# Editing a nanobody against a putative Hpt protein

The target is a putative Hpt protein from Pseudomonadota: MSGDKIVVVIDRDLEDIVPGYIENRHKDIEALRKAVEEGDTETANVLGHRMKGSGAGYGFDEITEIGRHIETSAKSNDIDGVKKGVADLESYLQRVEVTYE

The starting nanobody, numbered sequentially along its chain: QVQLVESGGGLVQAGDSLTLSCAASGRTSSLGGMGWFRQHPGKEREFVASIRLSDGSTYYADSVKGRFTISRDDVKNMVYLQMNSLKPEDTAVYYCAASPVHDPDAFLYEVVYWGQGTQVTVSS

Backbone model:
């Protein structure tokens, strides 16, 4: 169960740009971990909002939903909610396998 | 897979107006947003404006709000930047930008297609 792959089917027209999008999400994890350590809910809010705004355009609906969760948690000053969202993002990125059609 | 071609740059006087155009071609159906960045000499590119292609929702950098307007012609796959009340500090190379990202304010962090740039020079 934990560690099962998540297959995401994405438009082949996006094949050349999906790896860069994913790399930016790994950078987001690093920035969010720092924000959690510092109690910086403002940065978490911004990064959550950006993720929410970007995932669906590529076909990563789950990234949009994780971003929404992080944004909502940050707005409520719920740093534990932000931590959970970061863990969910990290798990998702480790499990996701992209196929193109 | 998407090509962006800017036009409309040039030399103008402070206080003048200028309209930039960007034509998108190729596999444009994958695009969610388009916009404009600019690069001052010796500096990194900075965001100017973006527009969601589906409904025309817009986002602007604070430095240009009230003076610049981004718009789209859906039929022609064209995006425009109307620049009013130009100042010498608006002097820059202006780049058209595009992305699959639909959210205009998220767009500025997720650009994947760039034009070649068009020079705008505003003399005092």
């Amino acid at each position: 169960m934990s560690g099962d792959k998540i297959v995401v089917v994405i438009d082949r027209d996006l094949e050349d740009i999906v790896p860069g999008y994913i790399e930016n999400r790994h950078k987001d994890i690093e920035a969010l971990r720092k924000a959690v350590e510092e109690g910086d809910t403002e940065t978490a809010n911004v990064l959550g909002h950006r993720m929410k705004g970007s995932g669906a355009g590529y076909g990563f609906d789950e990234i949009t939903e994780i971003g929404r969760h992080i944004e909502t948690s940050a707005k409520s000053n719920d740093i534990d909610g932000v931590k959970k969202g970061v863990a969910d993002l990290e798990s998702y990125l480790q499990r996701v396998e992209v196929t193109y059609e | 897979q998407v090509q962006l071609v800017e036009s409309g740059g040039g030399l103008v006087q402070a206080g003048d107006s200028l309209t930039l155009s960007c034509a998108a071609s190729g596999r444009t159906s994958s695009l969610g947003g388009m916009g404009w960045f600019r690069q001052h000499p010796g500096k990194e590119r900075e965001f100017v404006a973006s527009i969601r292609l589906s409904d025309g929702s817009t986002y602007y950098a604070d430095s240009v709000k009230g003076r610049f307007t981004i718009s789209r012609d859906d039929v022609k796959n064209m995006v425009y930047l109307q620049m009013n009340s130009l100042k010498p500090e608006d002097t820059a190379v202006y780049y058209c930008a595009a992305s699959p990202v639909h959210d205009p304010d998220a767009f500025l962090y997720e650009v994947v297609y760039w034009g070649q740039g068009t020079q705008v020079t505003v003399s005092s």

Every structure and every effect on binding described here comes from computation, not experiment.

1. What's the likely effect of Glu110Asp in the binder's CDR3 loop? Likely no real change, so the starting design stays. Glutamate forms a salt bridge with the target's Arg25 and touches Ser54. The shorter aspartate instead hydrogen-bonds to and rests against target Tyr58, apparently an even trade.

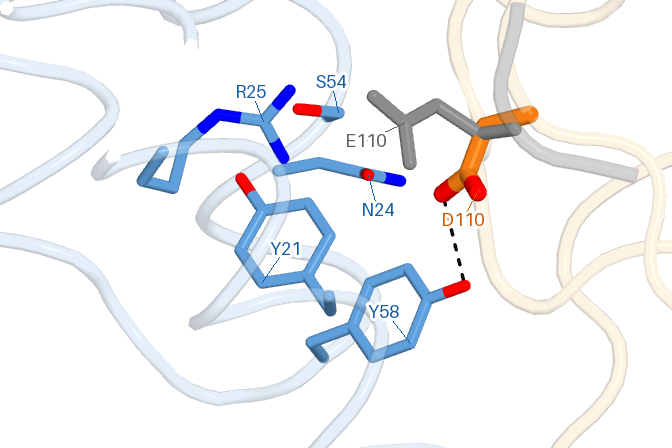
Glu110Asp near target Arg25, Ser54 and Tyr58, with the old side chain gray, the new one orange and target residues blue. Throughout, dashed lines are the polar contacts of just the one model drawn; the text goes by what most predictions agree on, which may be fewer bonds.

2. Would Pro100Ile with Asp103Pro, both in CDR3, disrupt binding? Yes, predicted binding falls sharply. Isoleucine keeps proline's contacts with target Leu14, Ile17 and Tyr58, but the new proline only grazes target Gly53, where aspartate sat snugly. Binder Ala106 and Glu110 also lose contacts, so relocating a rigid proline may reshape the loop.

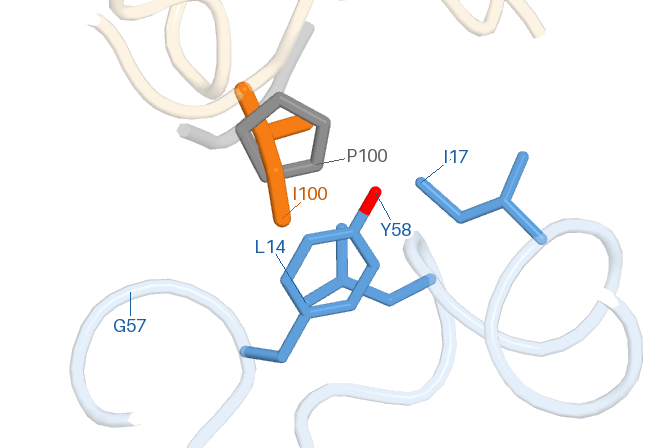
Pro100Ile with target Leu14, Ile17 and Tyr58.

3. Does the mutant carrying Pro100Gln and Asp105Ala in CDR3 outperform the best design so far? No, it is predicted to do far worse, and it cannot be placed reliably on the target. Glutamine brings a polar group to a greasy patch, while alanine cannot make aspartate's hydrogen bond to target His49. Either could matter.

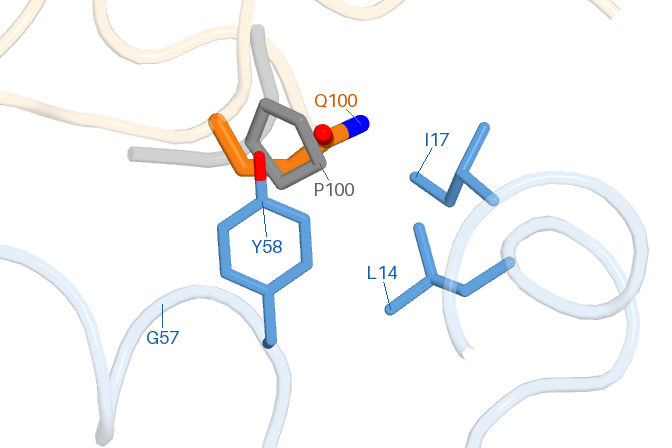
Pro100Gln with target Leu14, Ile17 and Tyr58.

4. What's the likely effect of Val101Tyr with Glu110Thr in CDR3? Likely a large loss in binding, with no dependable model of the complex. Valine nestles against target Ser54 and Tyr58, where tyrosine may be too bulky, and threonine lacks the charge to pair with target Arg25.

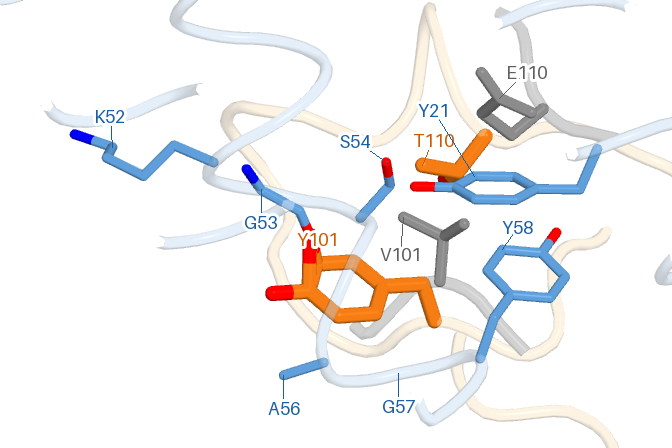
Val101Tyr and Glu110Thr with target Ser54, Gly57 and Tyr58.

5. Would Ser30Thr in CDR1, together with Asp103Thr, disrupt binding? No, predicted binding looks undisturbed, though neither edit is kept. Thr30 extends serine's contact with target Leu14 to Asp11 and Asp13. Thr103 stays against target Gly53 and hydrogen-bonds to its backbone. The extra contacts bring no clear benefit.

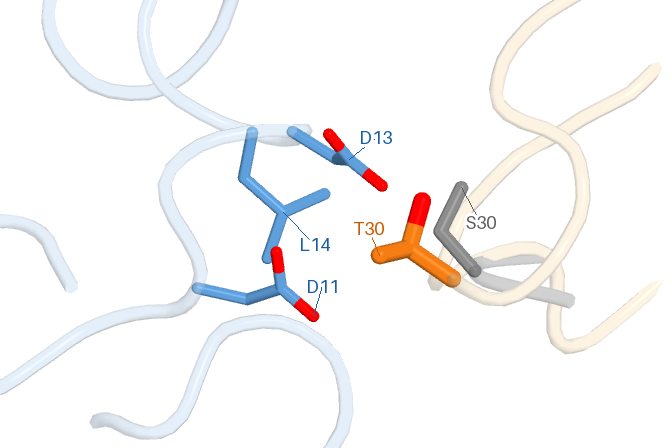
Ser30Thr with target Asp11, Asp13 and Leu14.

6. Does Val101Trp with Asp105Val beat the best design so far? No, it is expected to bind far worse, and its position on the target is uncertain. Tryptophan may crowd the space beside target Ser54 and Tyr58, and valine's side chain cannot hydrogen-bond to target His49.

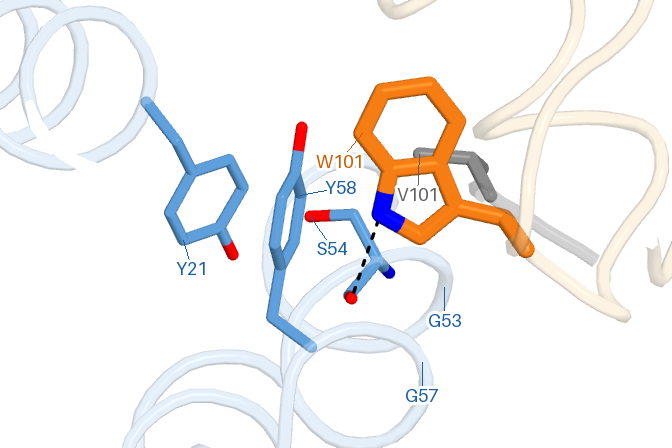
Val101Trp with target Ser54, Gly57 and Tyr58.

7. What's the likely effect of Glu110Ser alone? Likely a large loss in binding, with no trustworthy bound arrangement. Serine cannot replace the salt bridge to target Arg25. Since aspartate is tolerated, this position seems to need an acidic group more than glutamate's full length.

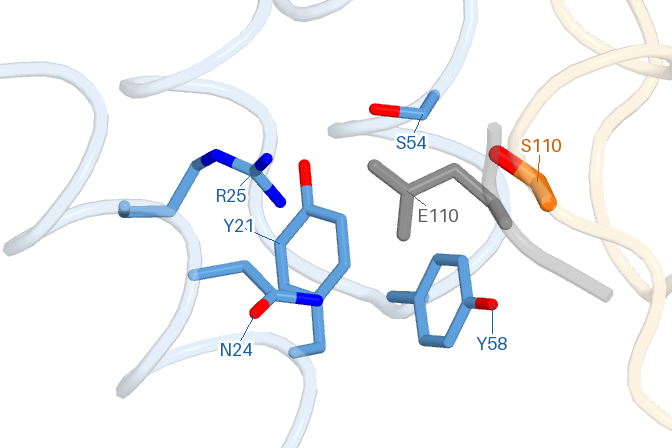
Glu110Ser with target Arg25, Ser54 and Tyr58.

8. Would Pro100Ala disrupt binding? Yes, binding is predicted to weaken. Alanine still meets target Tyr58 but no longer reaches Leu14 or Ile17. This single edit suggests that proline's ring earns its place by covering those hydrophobic side chains, and perhaps by stiffening the loop.

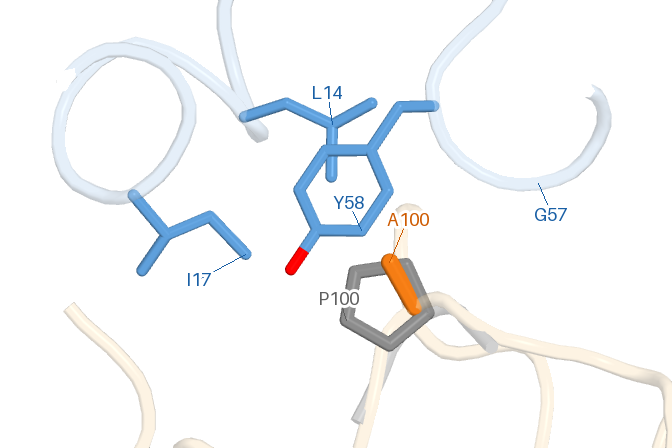
Pro100Ala with target Leu14, Ile17 and Tyr58.

9. Does Arg27Glu in CDR1, paired with Tyr109Gln in CDR3, outperform the best design so far? No, predicted binding is on par, and the mutant is set aside. Arginine's salt bridge with target Asp13 gives way to two neighbouring negative charges, while glutamine takes over tyrosine's contact with target Arg50. Binder Ala106 gains contacts with target Arg50 and Ser54 as Glu110 leaves Ser54. Either that compensates, or the salt bridge is worth little.

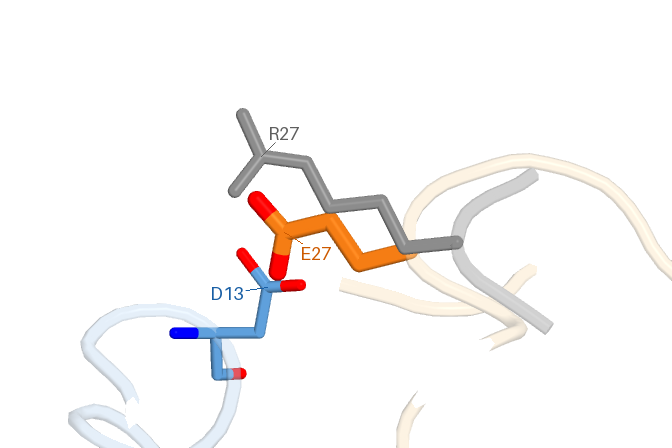
Arg27Glu with target Asp13.

10. What's the likely effect of Val112Leu in CDR3? Likely a large loss in binding, and the complex can no longer be modelled with confidence. Valine lies against target Ile17. Leucine is also hydrophobic but reaches farther, which suggests there is little room to spare.

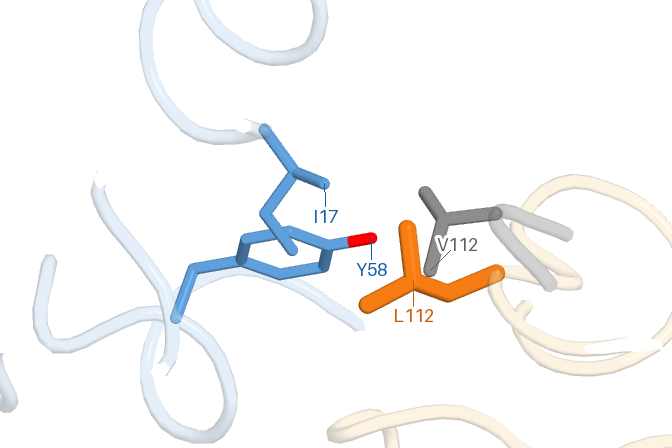
Val112Leu with target Ile17 and Tyr58.

11. Would Asp105Thr disrupt binding? No, it enhances predicted binding, and this mutant becomes the best design so far. Threonine's hydroxyl keeps the hydrogen bond to target His49, though aspartate's packing there is lost. Binder Glu110 gains a salt bridge with target Arg50. A neutral hydrogen-bonding group seems to be enough for His49, and the alanine and valine tried earlier offer none.

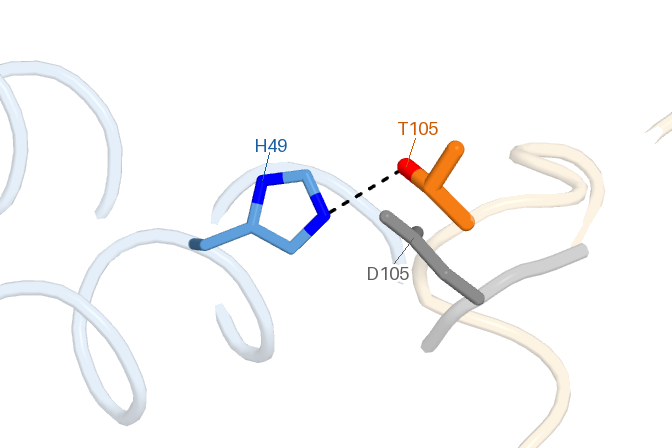
Asp105Thr with target His49.

12. Does adding Ser30Ile and Glu110Asp improve on the best design so far? Yes, the mutant is predicted to bind better, and both edits carry forward. Isoleucine puts more hydrophobic bulk beside target Leu14 and also touches Asp13, although binder Ser29 loses its hydrogen bond to Asp13. Asp110 trades salt bridges with target Arg25 and Arg50 for packing and a hydrogen bond at Tyr58. Glu110Asp made little difference earlier, which hints at isoleucine as the cause, but the background has changed too.

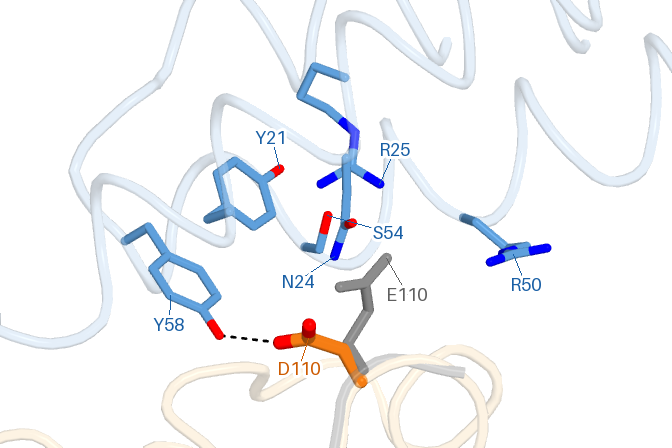
Glu110Asp with target Arg25, Arg50 and Tyr58.

13. What's the likely effect of Pro100Leu with Asp103Tyr? Likely a large loss in binding, with no convincing fit to the target. Leucine is greasy enough for target Leu14 and Ile17 but lacks proline's backbone constraint, and tyrosine may be too large to lie against target Gly53.

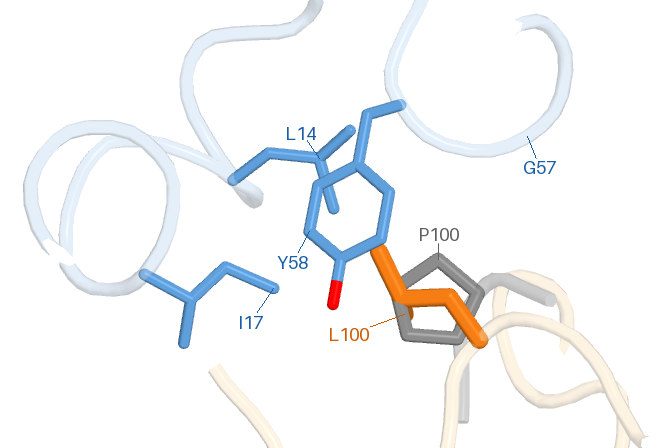
Pro100Leu with target Leu14, Ile17 and Tyr58.

14. Would Ile30Arg with Pro100Val disrupt binding? Yes, the predicted loss is large. Arginine still touches target Leu14 and shifts from Asp13 to Asp11, without forming a salt bridge to either. Valine keeps target Ile17 and Tyr58 and adds Gly57, but lets go of Leu14. Poorer hydrophobic cover for Leu14 is a plausible cause.

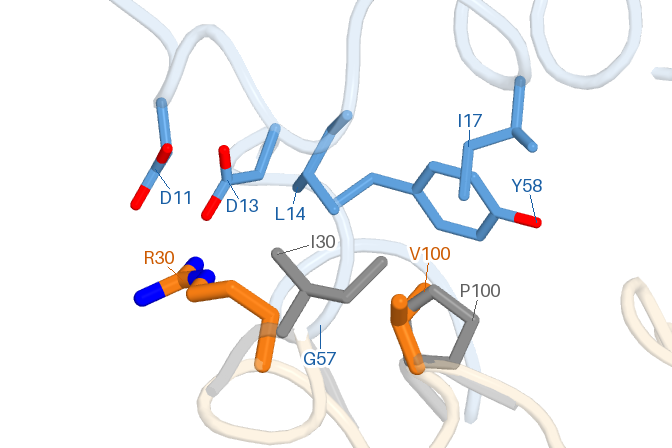
Pro100Val and Ile30Arg with target Asp11, Leu14, Ile17 and Tyr58.

15. Does Leu108Pro with Val112Ala, both in CDR3, outperform the best design so far? Yes, predicted binding improves, and both edits are kept. Neither residue at binder position 108 makes steady contact with the target, and the smaller Ala112 still touches target Ile17. Binder Val101 gains contact with target Tyr58, while Asp110 meets Tyr21 and swaps a hydrogen bond to Tyr58 for one to Asn24. The loop seems to settle differently, and either edit could be responsible.

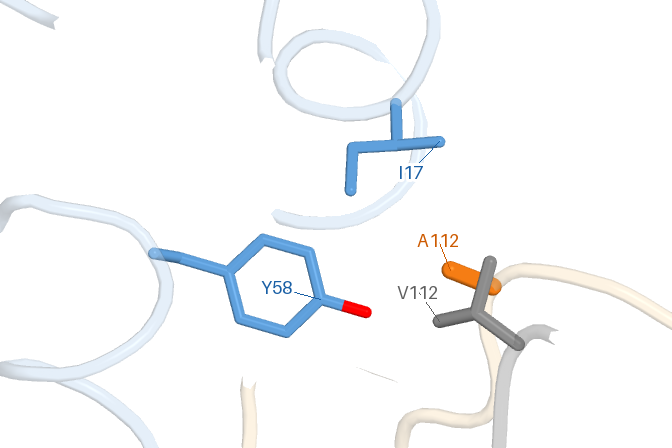
Val112Ala with target Ile17 and Tyr58.

16. What's the likely effect of Pro100Phe with Ala112Phe? Likely a large loss in binding, with no reliable placement of the binder. Both original residues sit against target Ile17, so two aromatic rings probably overfill that space.

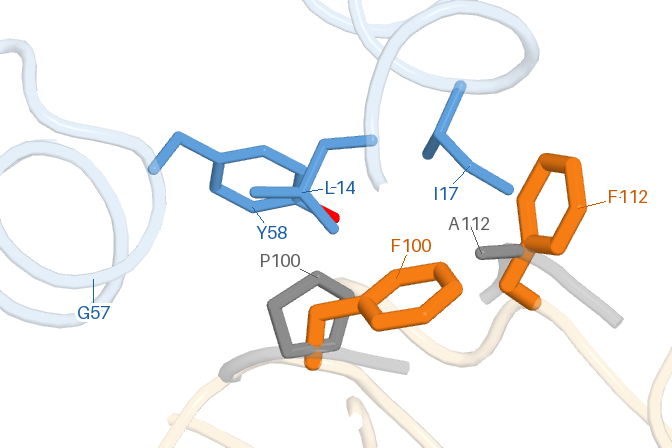
Pro100Phe and Ala112Phe with target Leu14, Ile17 and Tyr58.

17. Would Ser99Asp with Tyr109Met, both in CDR3, disrupt binding? Yes, predicted binding drops steeply. Serine only brushes target Tyr58, whereas aspartate presses against it and forms a hydrogen bond. But methionine loses tyrosine's hold on target Arg50, and binder Asp110 loses its contacts with target Tyr21 and Tyr58. The new acid may be displacing Asp110.

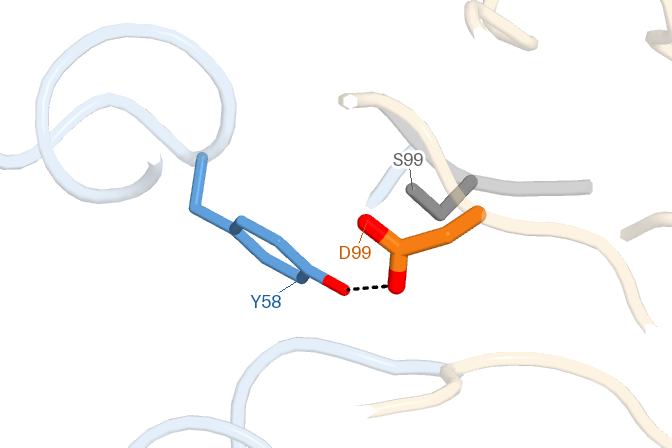
Ser99Asp with target Tyr58.

18. Does Pro100Gly outperform the best design so far? No, it is expected to bind far worse. Glycine abandons target Leu14 and Ile17 and only skims Gly57 and Tyr58. Binder Asp110 also loses its grip on Tyr58, and a new contact between binder Ala106 and target Arg50 does not make up for it. Removing the ring probably both empties the site and loosens the loop.

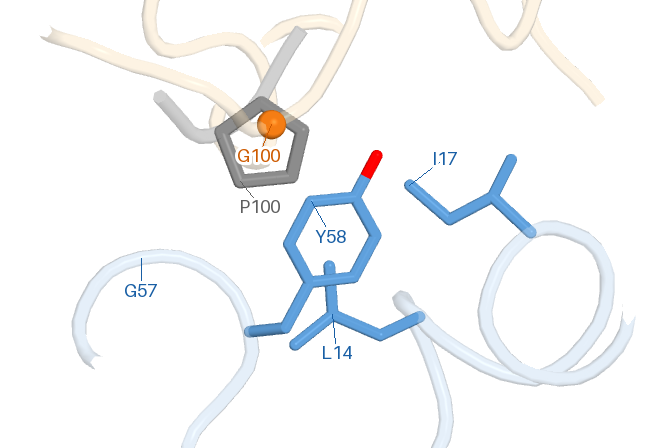
Pro100Gly with target Leu14, Ile17, Gly57 and Tyr58.

The best design overall is mutant 15, which carries Ser30Ile, Asp105Thr, Leu108Pro, Glu110Asp and Val112Ala. It has a confidently modelled interface and is predicted to bind far better than the starting nanobody.

Its sequence is: QVQLVESGGGLVQAGDSLTLSCAASGRTSILGGMGWFRQHPGKEREFVASIRLSDGSTYYADSVKGRFTISRDDVKNMVYLQMNSLKPEDTAVYYCAASPVHDPTAFPYDVAYWGQGTQVTVSS

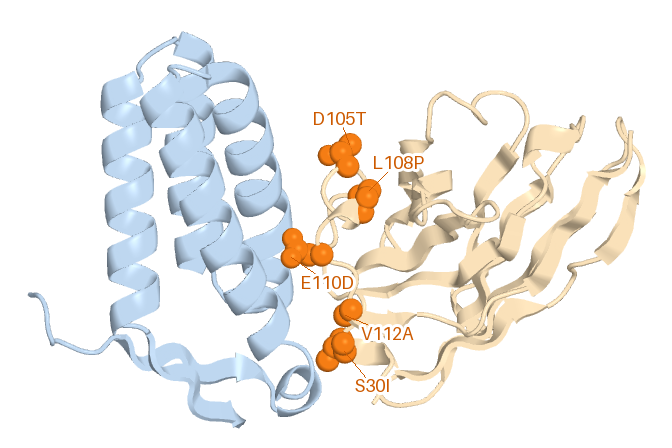
The final complex, with the target pale blue, the binder pale orange and the side chains that differ from the start as orange spheres.

So what does this target want? The predictions favor compact hydrophobic side chains over its Leu14, Ile17 and Tyr58. Binder Pro100 touches all three, and every mutant that replaces it fares worse. Around it, the binder's Ile30 covers Leu14, Val101 meets Ser54 and Tyr58, and Ala112 sits against Ile17, as does Tyr113, which also hydrogen-bonds to target Asp16.

On the polar side, the predictions favor an acid at binder position 110, where the final aspartate pairs with target Arg25, hydrogen-bonds to Asn24 and engages Tyr21 and Tyr58. At binder position 105 they favor threonine, a small neutral partner for target His49. The binder's Arg27, Asp103 and Tyr109 contact target Asp13, Gly53 and Arg50 respectively, but appear more negotiable.

The changes to avoid are replacing Pro100, removing the acid at 110 and enlarging the side chain at 112. Aromatic rings at 101 or 103 and the loss of the hydrogen bond at 105 also look risky, though those were tried only alongside other edits.